Biochemist: The target is a DUF552 domain-containing protein from Archaea, possibly a single domain of it: MEMRRSGGREVIVWKLRGKLDDDSALKFECMVLNSDYRGENILLDLRDLDEVTLMGRRSIDRVVRGARNMGASVEIIPPDSGSDAPYSILPYRKP

The starting minibinder is: MDEELLKLAEKMKEEVLAELKKKGGSKNLKEAARLLLNGSVYVYHYAEENGKTKEAEELIEKVAKEVFAKNPKVYKYVELKFKAFFGEAQ

The predicted pose of the binder on its target:
């Protein structure tokens, strides 16, 4: 799993790629937990995730809820519209 | 209480205390908070896989109160983060 953080003052993009397994899920959570994103707009881009373990799904859920509880606005682009049962917490609404 | 859960929490506590003993002032406080939050992720996930999340929440809070007893702003910061991510939803 690769995580890329990019963007500016208006939107921060958290792009995940590859496999979100148990080890990478822990690293992902640590990165997010130690970030300051109060008042930021975050786009969680999951389109390039190939595989997500059960722990990985729980980690995504926790990251999204935690960031929102800390005052961030989080929008999610899911891995594939209608395919992957492993991740379904917050559907991405087409603009 | 789960013996492995206690081991993980004690390891986290030892790492945080070791950082707090360094001479660096606010820099070491910031790093100690980071170590506690990172350790909490590992403790909580072990507990979650073993149905012990309530015990983990209690242990993590106890460690945070102890290691940051003289730093209430840092304690409040880590408590806020932990509750936001691992506490009760909604």
């Amino acid at each position: 799993m690769e995580m890329r953080r990019s963007g500016g003052r208006e939107v921060i993009v958290w792009k995940l790629r590859g496999k979100l397994d148990d080890d990478s899920a822990l690293k992902f959570e640590c990165m997010v937990l130690n970030s300051d994103y109060r008042g930021e707009n975050i786009l969680l881009d999951l389109r390039d995730l190939d595989e997500v373990t059960l722990m990985g799904r729980r980690s995504i859920d926790r990251v999204v809820r935690g960031a929102r509880n800390m005052g961030a606005s989080v929008e999610i682009i899911p891995p594939d519209s209608g395919s992957d049962a492993p991740y379904s917490i917050l559907p991405y609404r087409k603009p | 209480m789960d013996e492995e859960l206690l081991k993980l929490a004690e390891k986290m506590k030892e790492e945080v205390l070791a950082e707090l003993k360094k001479k660096g002032g606010s820099k070491n406080l910031k790093e100690a908070a980071r170590l506690l939050l990172n350790g909490s992720v590992y403790v909580y996930h072990y507990a979650e896989e073993n149905g012990k999340t309530k015990e983990a929440e209690e242990l993590i809070e106890k460690v945070a109160k102890e290691v940051f007893a003289k730093n209430p702003k840092v304690y409040k910061y880590v408590e806020l983060k932990f509750k936001a991510f691992f506490g009760e939803a909604q």

Structural biologist: Every structure and outcome here is computed, and none has been measured experimentally.

Biochemist: Would you keep or drop a variant with V to W at position 41 and Y to V at position 42?

Structural biologist: Drop it; predicted binding suffers badly. In the binder's second helix, V41 rests against target L26, E29 and C30, and Y42 against L26. The variant has no reliable docking position. Tryptophan may crowd valine's spot while the smaller residue at 42 gives up packing, but I can't separate those effects.

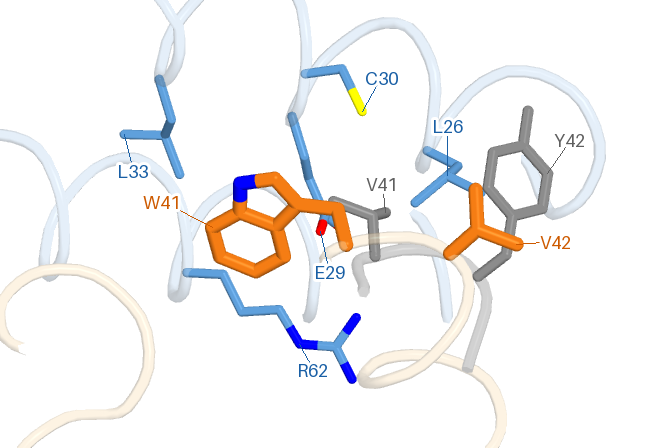
V to W at 41 and Y to V at 42 near target L26, E29 and C30, with old side chains gray, new ones orange and target residues blue. These views use one predicted model apiece and draw its polar contacts as dashes; the description keeps to bonds found in a majority of the models.

Biochemist: In what direction, if any, would E to L at position 61 and F to Y at position 86 move binding?

Structural biologist: Upward, by prediction, so this becomes the template. Position 61, in the third helix, stays off the interface. In the fourth helix, tyrosine keeps phenylalanine's packing on target R62, and its hydroxyl allows a hydrogen bond to target E29. Binder E48 also gains a salt bridge to target R58, while binder Y44 loosens from R62. The hydroxyl may help, though either change could be responsible.

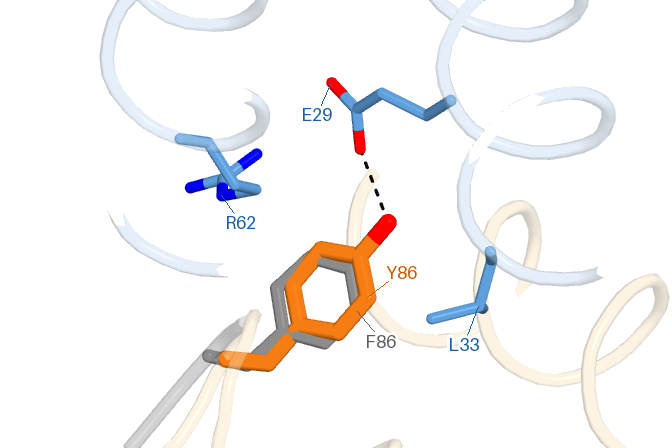
F to Y at 86 beside target E29, L33 and R62.

Biochemist: Quick check on Y to S at position 42 and E to P at position 48: gain, loss or wash?

Structural biologist: A large predicted loss. Serine hardly reaches target L26, and proline gives up E48's salt bridges to target R58 and R62. Binder F85 loses R62 too. Lacking a backbone NH, proline may also disturb the second helix.

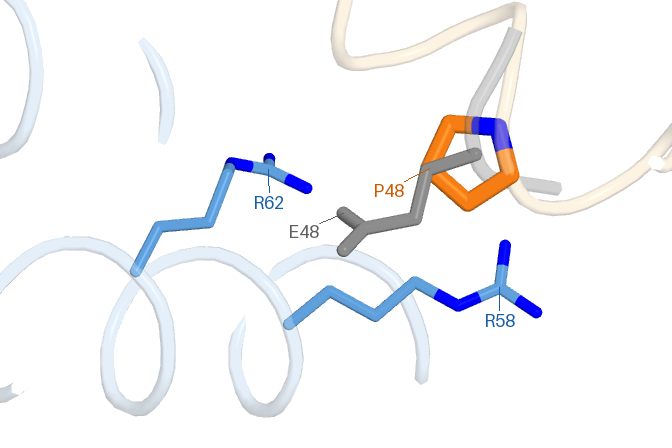
E to P at 48 near target R58 and R62, with the old binder laid onto the new pose.

Biochemist: Are R to K at position 34, N to L at position 38 and Y to E at position 86 likely to make the binder stickier?

Structural biologist: No, it's predicted to be far less sticky, with no dependable pose. In the template, binder R34 touches target N34, and binder N38 hydrogen-bonds to that residue while resting on target C30. Leucine's side chain can't make that bond. Glutamate at 86 removes a ring and could put negative charge near target E29.

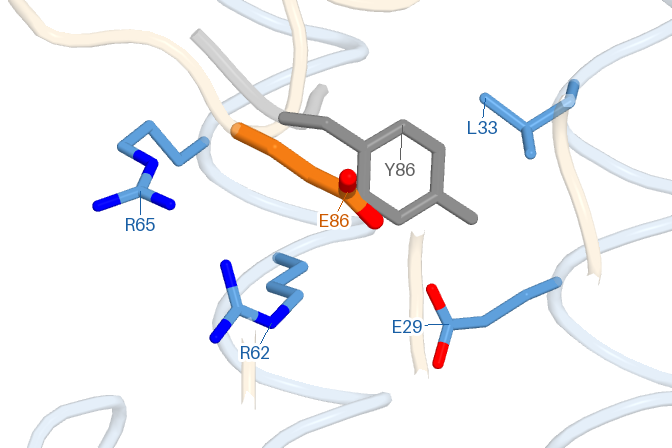
Y to E at 86 with target E29, R62 and R65.

Biochemist: Keep or drop Y to Q at position 42, Y to M at position 44 and L to E at position 80?

Structural biologist: Drop it; computed binding weakens. Glutamine still packs on target L26, but methionine loses Y44's faint contact with target R62. Where L80 lay against target M70, glutamate only grazes it, plausibly because a charge suits that greasy neighbour poorly. Binder H45 also loses its hydrogen bond to R62.

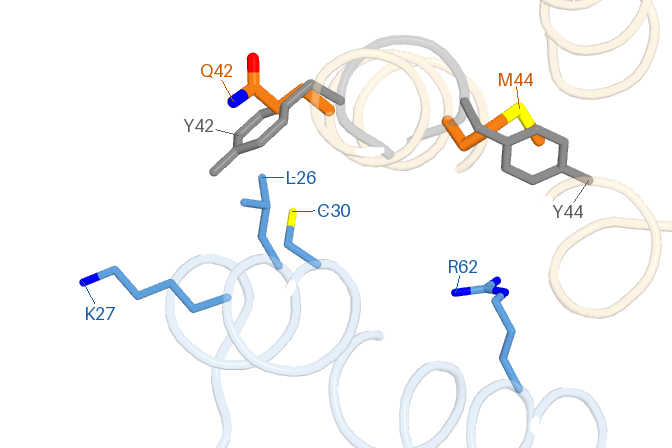
Y to Q at 42 and Y to M at 44 near target L26, C30 and R62.

Biochemist: Which way does binding go with E to D at position 48 and F to D at position 85?

Structural biologist: Sharply downward in the prediction, and no convincing complex forms. The template's F85 nestles among target V32, L33, Y37, R62, V63 and G66, a largely nonpolar pocket where burying aspartate should be costly. Aspartate at 48 keeps the charge but has less reach toward target R58 and R62. I suspect the lost ring, though it isn't changed alone.

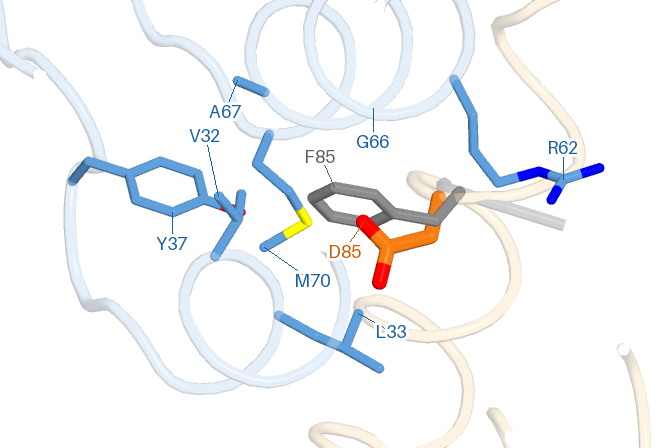
F to D at 85 among target V32, L33, Y37 and R62, with the variant laid onto the earlier pose.

Biochemist: E to T at position 48 with K to S at position 81: gain, loss or wash?

Structural biologist: A heavy loss, as modelled. Threonine only brushes the target arginines that E48 paired with. Binder K81 lies along target L33 and M70 and hydrogen-bonds to the backbone of L33 and S35. Serine seems too short for either job, and neighbouring binder L80 loses M70 as well.

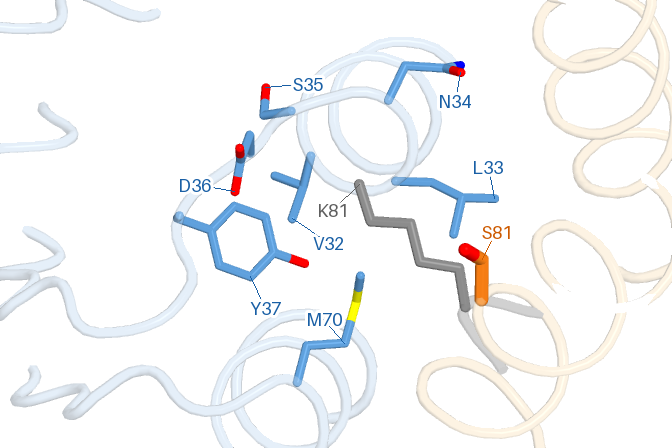
K to S at 81 near target L33, S35 and M70.

Biochemist: Would L to I at position 37, V to S at position 41 and L to Y at position 80 make it stickier?

Structural biologist: No, the expected grip is much weaker. Isoleucine still packs on target L33, and tyrosine on target M70. Serine, however, trades valine's snug fit against target L26, E29 and C30 for glancing contacts. That makes 41 my main suspect, though binder E48 also loses its bridge to target R58.

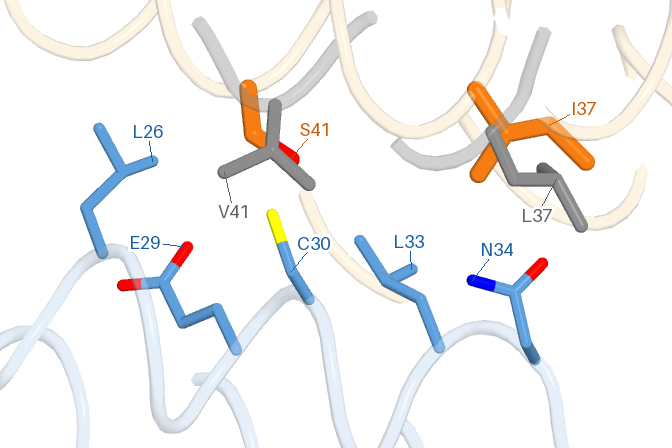
V to S at 41 and L to I at 37 against target L26, C30 and L33.

Biochemist: Would you keep Y to M at position 42, E to W at position 48 and L to I at position 80?

Structural biologist: No; predicted binding suffers. Methionine scarcely meets target L26, while isoleucine holds on to target M70. Tryptophan finds new packing on target L54, M55 and R58 but forfeits the salt bridges. The added surface apparently doesn't cover the combined losses.

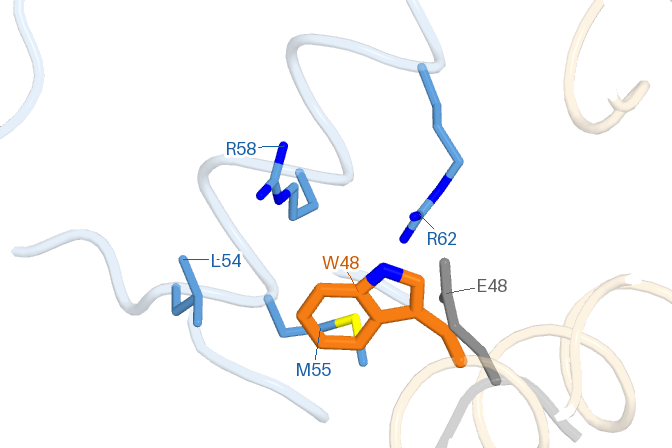
E to W at 48 beside target L54, M55, R58 and R62.

Biochemist: Where do M to S at position 1, E to K at position 14 and E to L at position 57 take binding?

Structural biologist: Upward in the model, and this becomes the template. These sit at the N-terminus and in the first and third helices, without steady target contact before or after. Elsewhere, binder H45 gains a hydrogen bond to target S59, binder L37 reaches target N34, and binder Y44 returns to target R62. Meanwhile binder R34 loosens from N34, E48 loses its bridge to target R58, and Y86 its bond to target E29. These mixed shifts don't explain the gain.

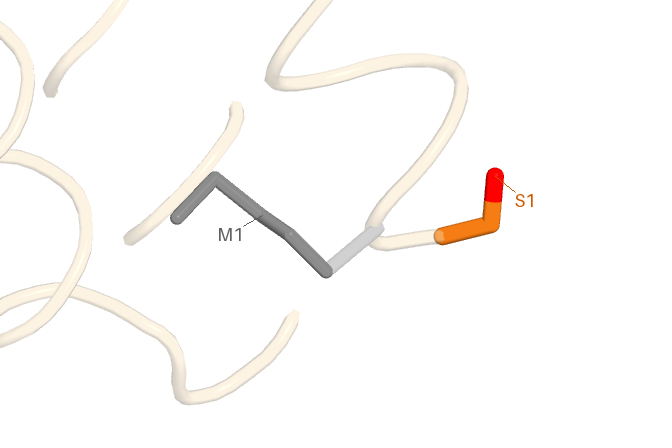
M to S at 1, with the old binder laid onto the new pose and no target residue close enough to draw.

Biochemist: Gain, loss or wash for K to H at position 81, F to D at position 85 and E to S at position 88?

Structural biologist: A large predicted loss, with no trustworthy pose. Binder E88, in the tail, had no steady contact to lose. Histidine probably can't match lysine's reach to the backbone of target L33 and S35, and aspartate again replaces the ring that fills the nonpolar pocket.

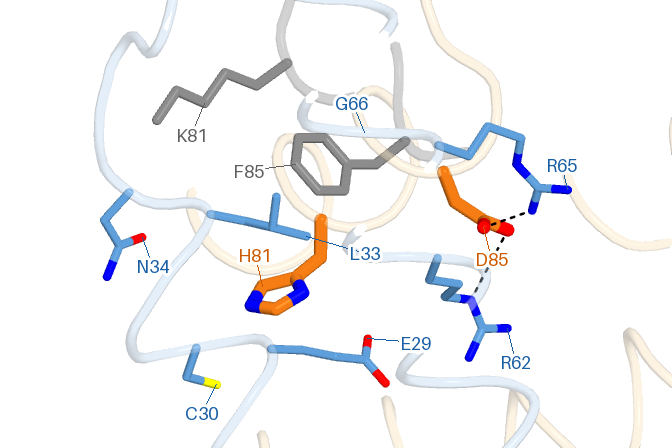
F to D at 85 and K to H at 81 near target L33, N34 and R62.

Biochemist: Is it likely stickier with E to D at position 48, A to L at position 84 and F to E at position 85?

Structural biologist: No, far less sticky by prediction, and its placement is uncertain. Binder A84 sits against target N69 and M70, its backbone hydrogen-bonded to N69, so leucine may be too bulky. Aspartate shortens the acid facing target R62, and glutamate at 85 looks as unsuited to the pocket as aspartate did.

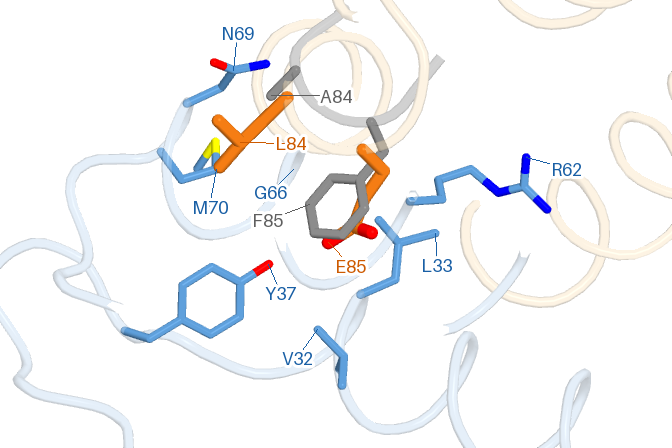
F to E at 85 and A to L at 84 near target L33, N69 and M70, with the variant laid onto the earlier pose.

Biochemist: Keep or drop R to K at position 34 and A to E at position 89?

Structural biologist: Either way; predicted binding hardly shifts, so the template stays. Lysine skims target N34 just as arginine does, and position 89 in the tail remains clear of the target. This suggests that the earlier collapse involving lysine at 34 owed more to the changes at 38 or 86.

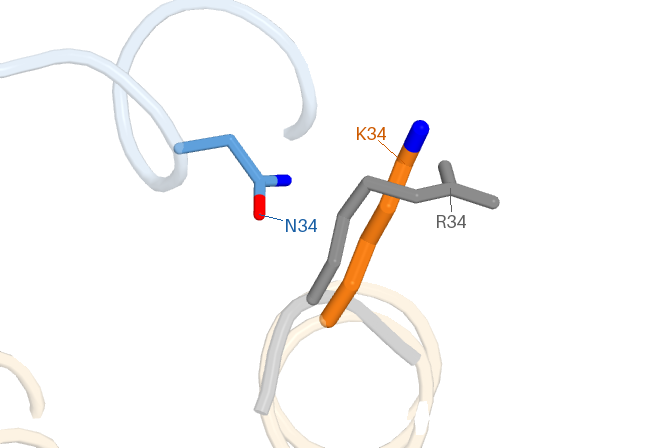
R to K at 34 beside target N34.

Biochemist: In what direction would L to W at position 37, V to R at position 41 and H to L at position 45 move binding?

Structural biologist: Steeply downward, as computed, leaving no credible docking. Binder L37 packs on target L33 and N34, and V41 fits closely beside target L26, so larger residues may crowd both spots. Binder H45 packs on target L26, E29 and M55 and hydrogen-bonds to E29, S59 and R62. Leucine can't supply those bonds.

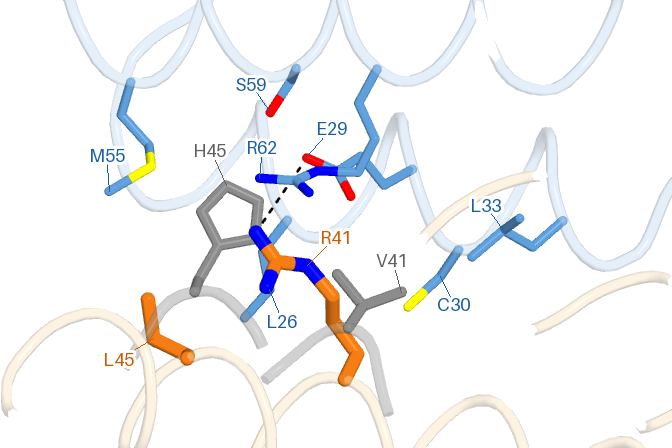
V to R at 41 and H to L at 45 facing target L26, E29, S59 and R62.

Biochemist: Quick check on E to K at position 49 and E to Q at position 88: gain, loss or wash?

Structural biologist: A predicted loss. Binder E49 only grazes target M55, whereas lysine packs on it and forms a salt bridge with target D22. Position 88 stays out of contact. The rest of the interface reverts toward the previous template, with binder Y86 regaining target E29 and binder H45 losing target S59. The contacts don't clearly explain the decline, so a new salt bridge is no guarantee.

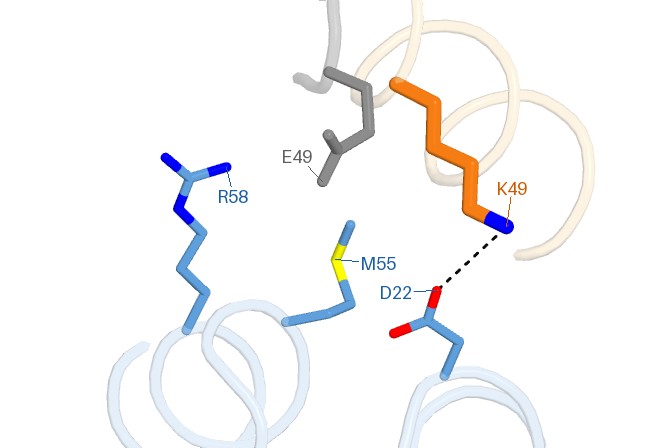
E to K at 49 with target D22, M55 and R58.

Biochemist: Would Y to R at position 44, Y to F at position 86 and E to D at position 88 make it stickier?

Structural biologist: No, it's expected to be less sticky. Binder Y44 packs on target R62, and arginine instead brings a like charge close, a plausible source of repulsion. Phenylalanine at 86 keeps the packing on R62, and 88 remains off the interface. Binder H45 also loses its bond to target S59.

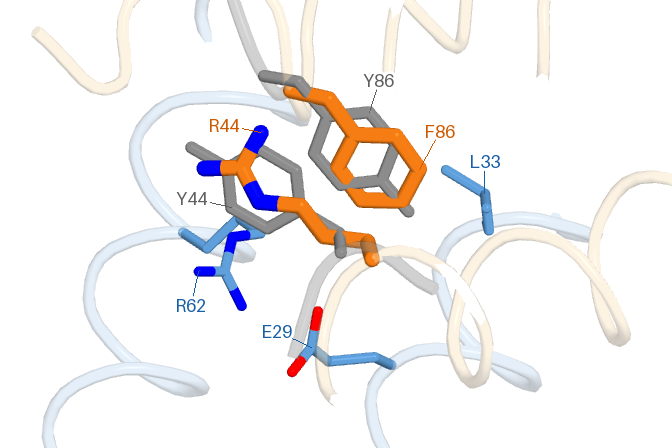
Y to F at 86 and Y to R at 44 near target E29, L33 and R62.

Biochemist: Which design comes out best overall?

Structural biologist: The template carrying M to S at 1, E to K at 14, E to L at 57, E to L at 61 and F to Y at 86. It has a confidently modelled interface and better predicted binding than the start: SDEELLKLAEKMKKEVLAELKKKGGSKNLKEAARLLLNGSVYVYHYAEENGKTKEALELILKVAKEVFAKNPKVYKYVELKFKAFYGEAQ

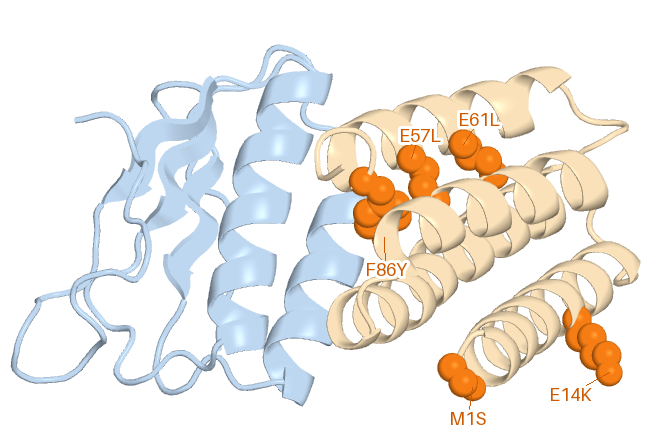
The final complex, with the target pale blue, the binder pale orange and side chains that differ from the start as orange spheres.

Biochemist: So what does this target want from a binder?

Structural biologist: The predictions favor a second and fourth helix that combine nonpolar packing with well-placed polar groups, though the grouped changes make each position's role an inference. On the fourth, they favor F85 in the pocket around target V32, L33 and Y37, a long K81 reaching the target backbone, a small A84 by target N69, and a hydrophobic residue at 80 on target M70.

On the second, they favor L37 on target L33, a compact nonpolar V41 with Y42 on target L26, and the hydrogen bonds of N38 and H45. Target R62 is best met by the binder's acidic E48 and the rings of Y44 and Y86. The predictions argue against acids at 85, much bulkier or polar residues at 41, short side chains at 42 or 81, giving up glutamate at 48, and positive charge beside target R62.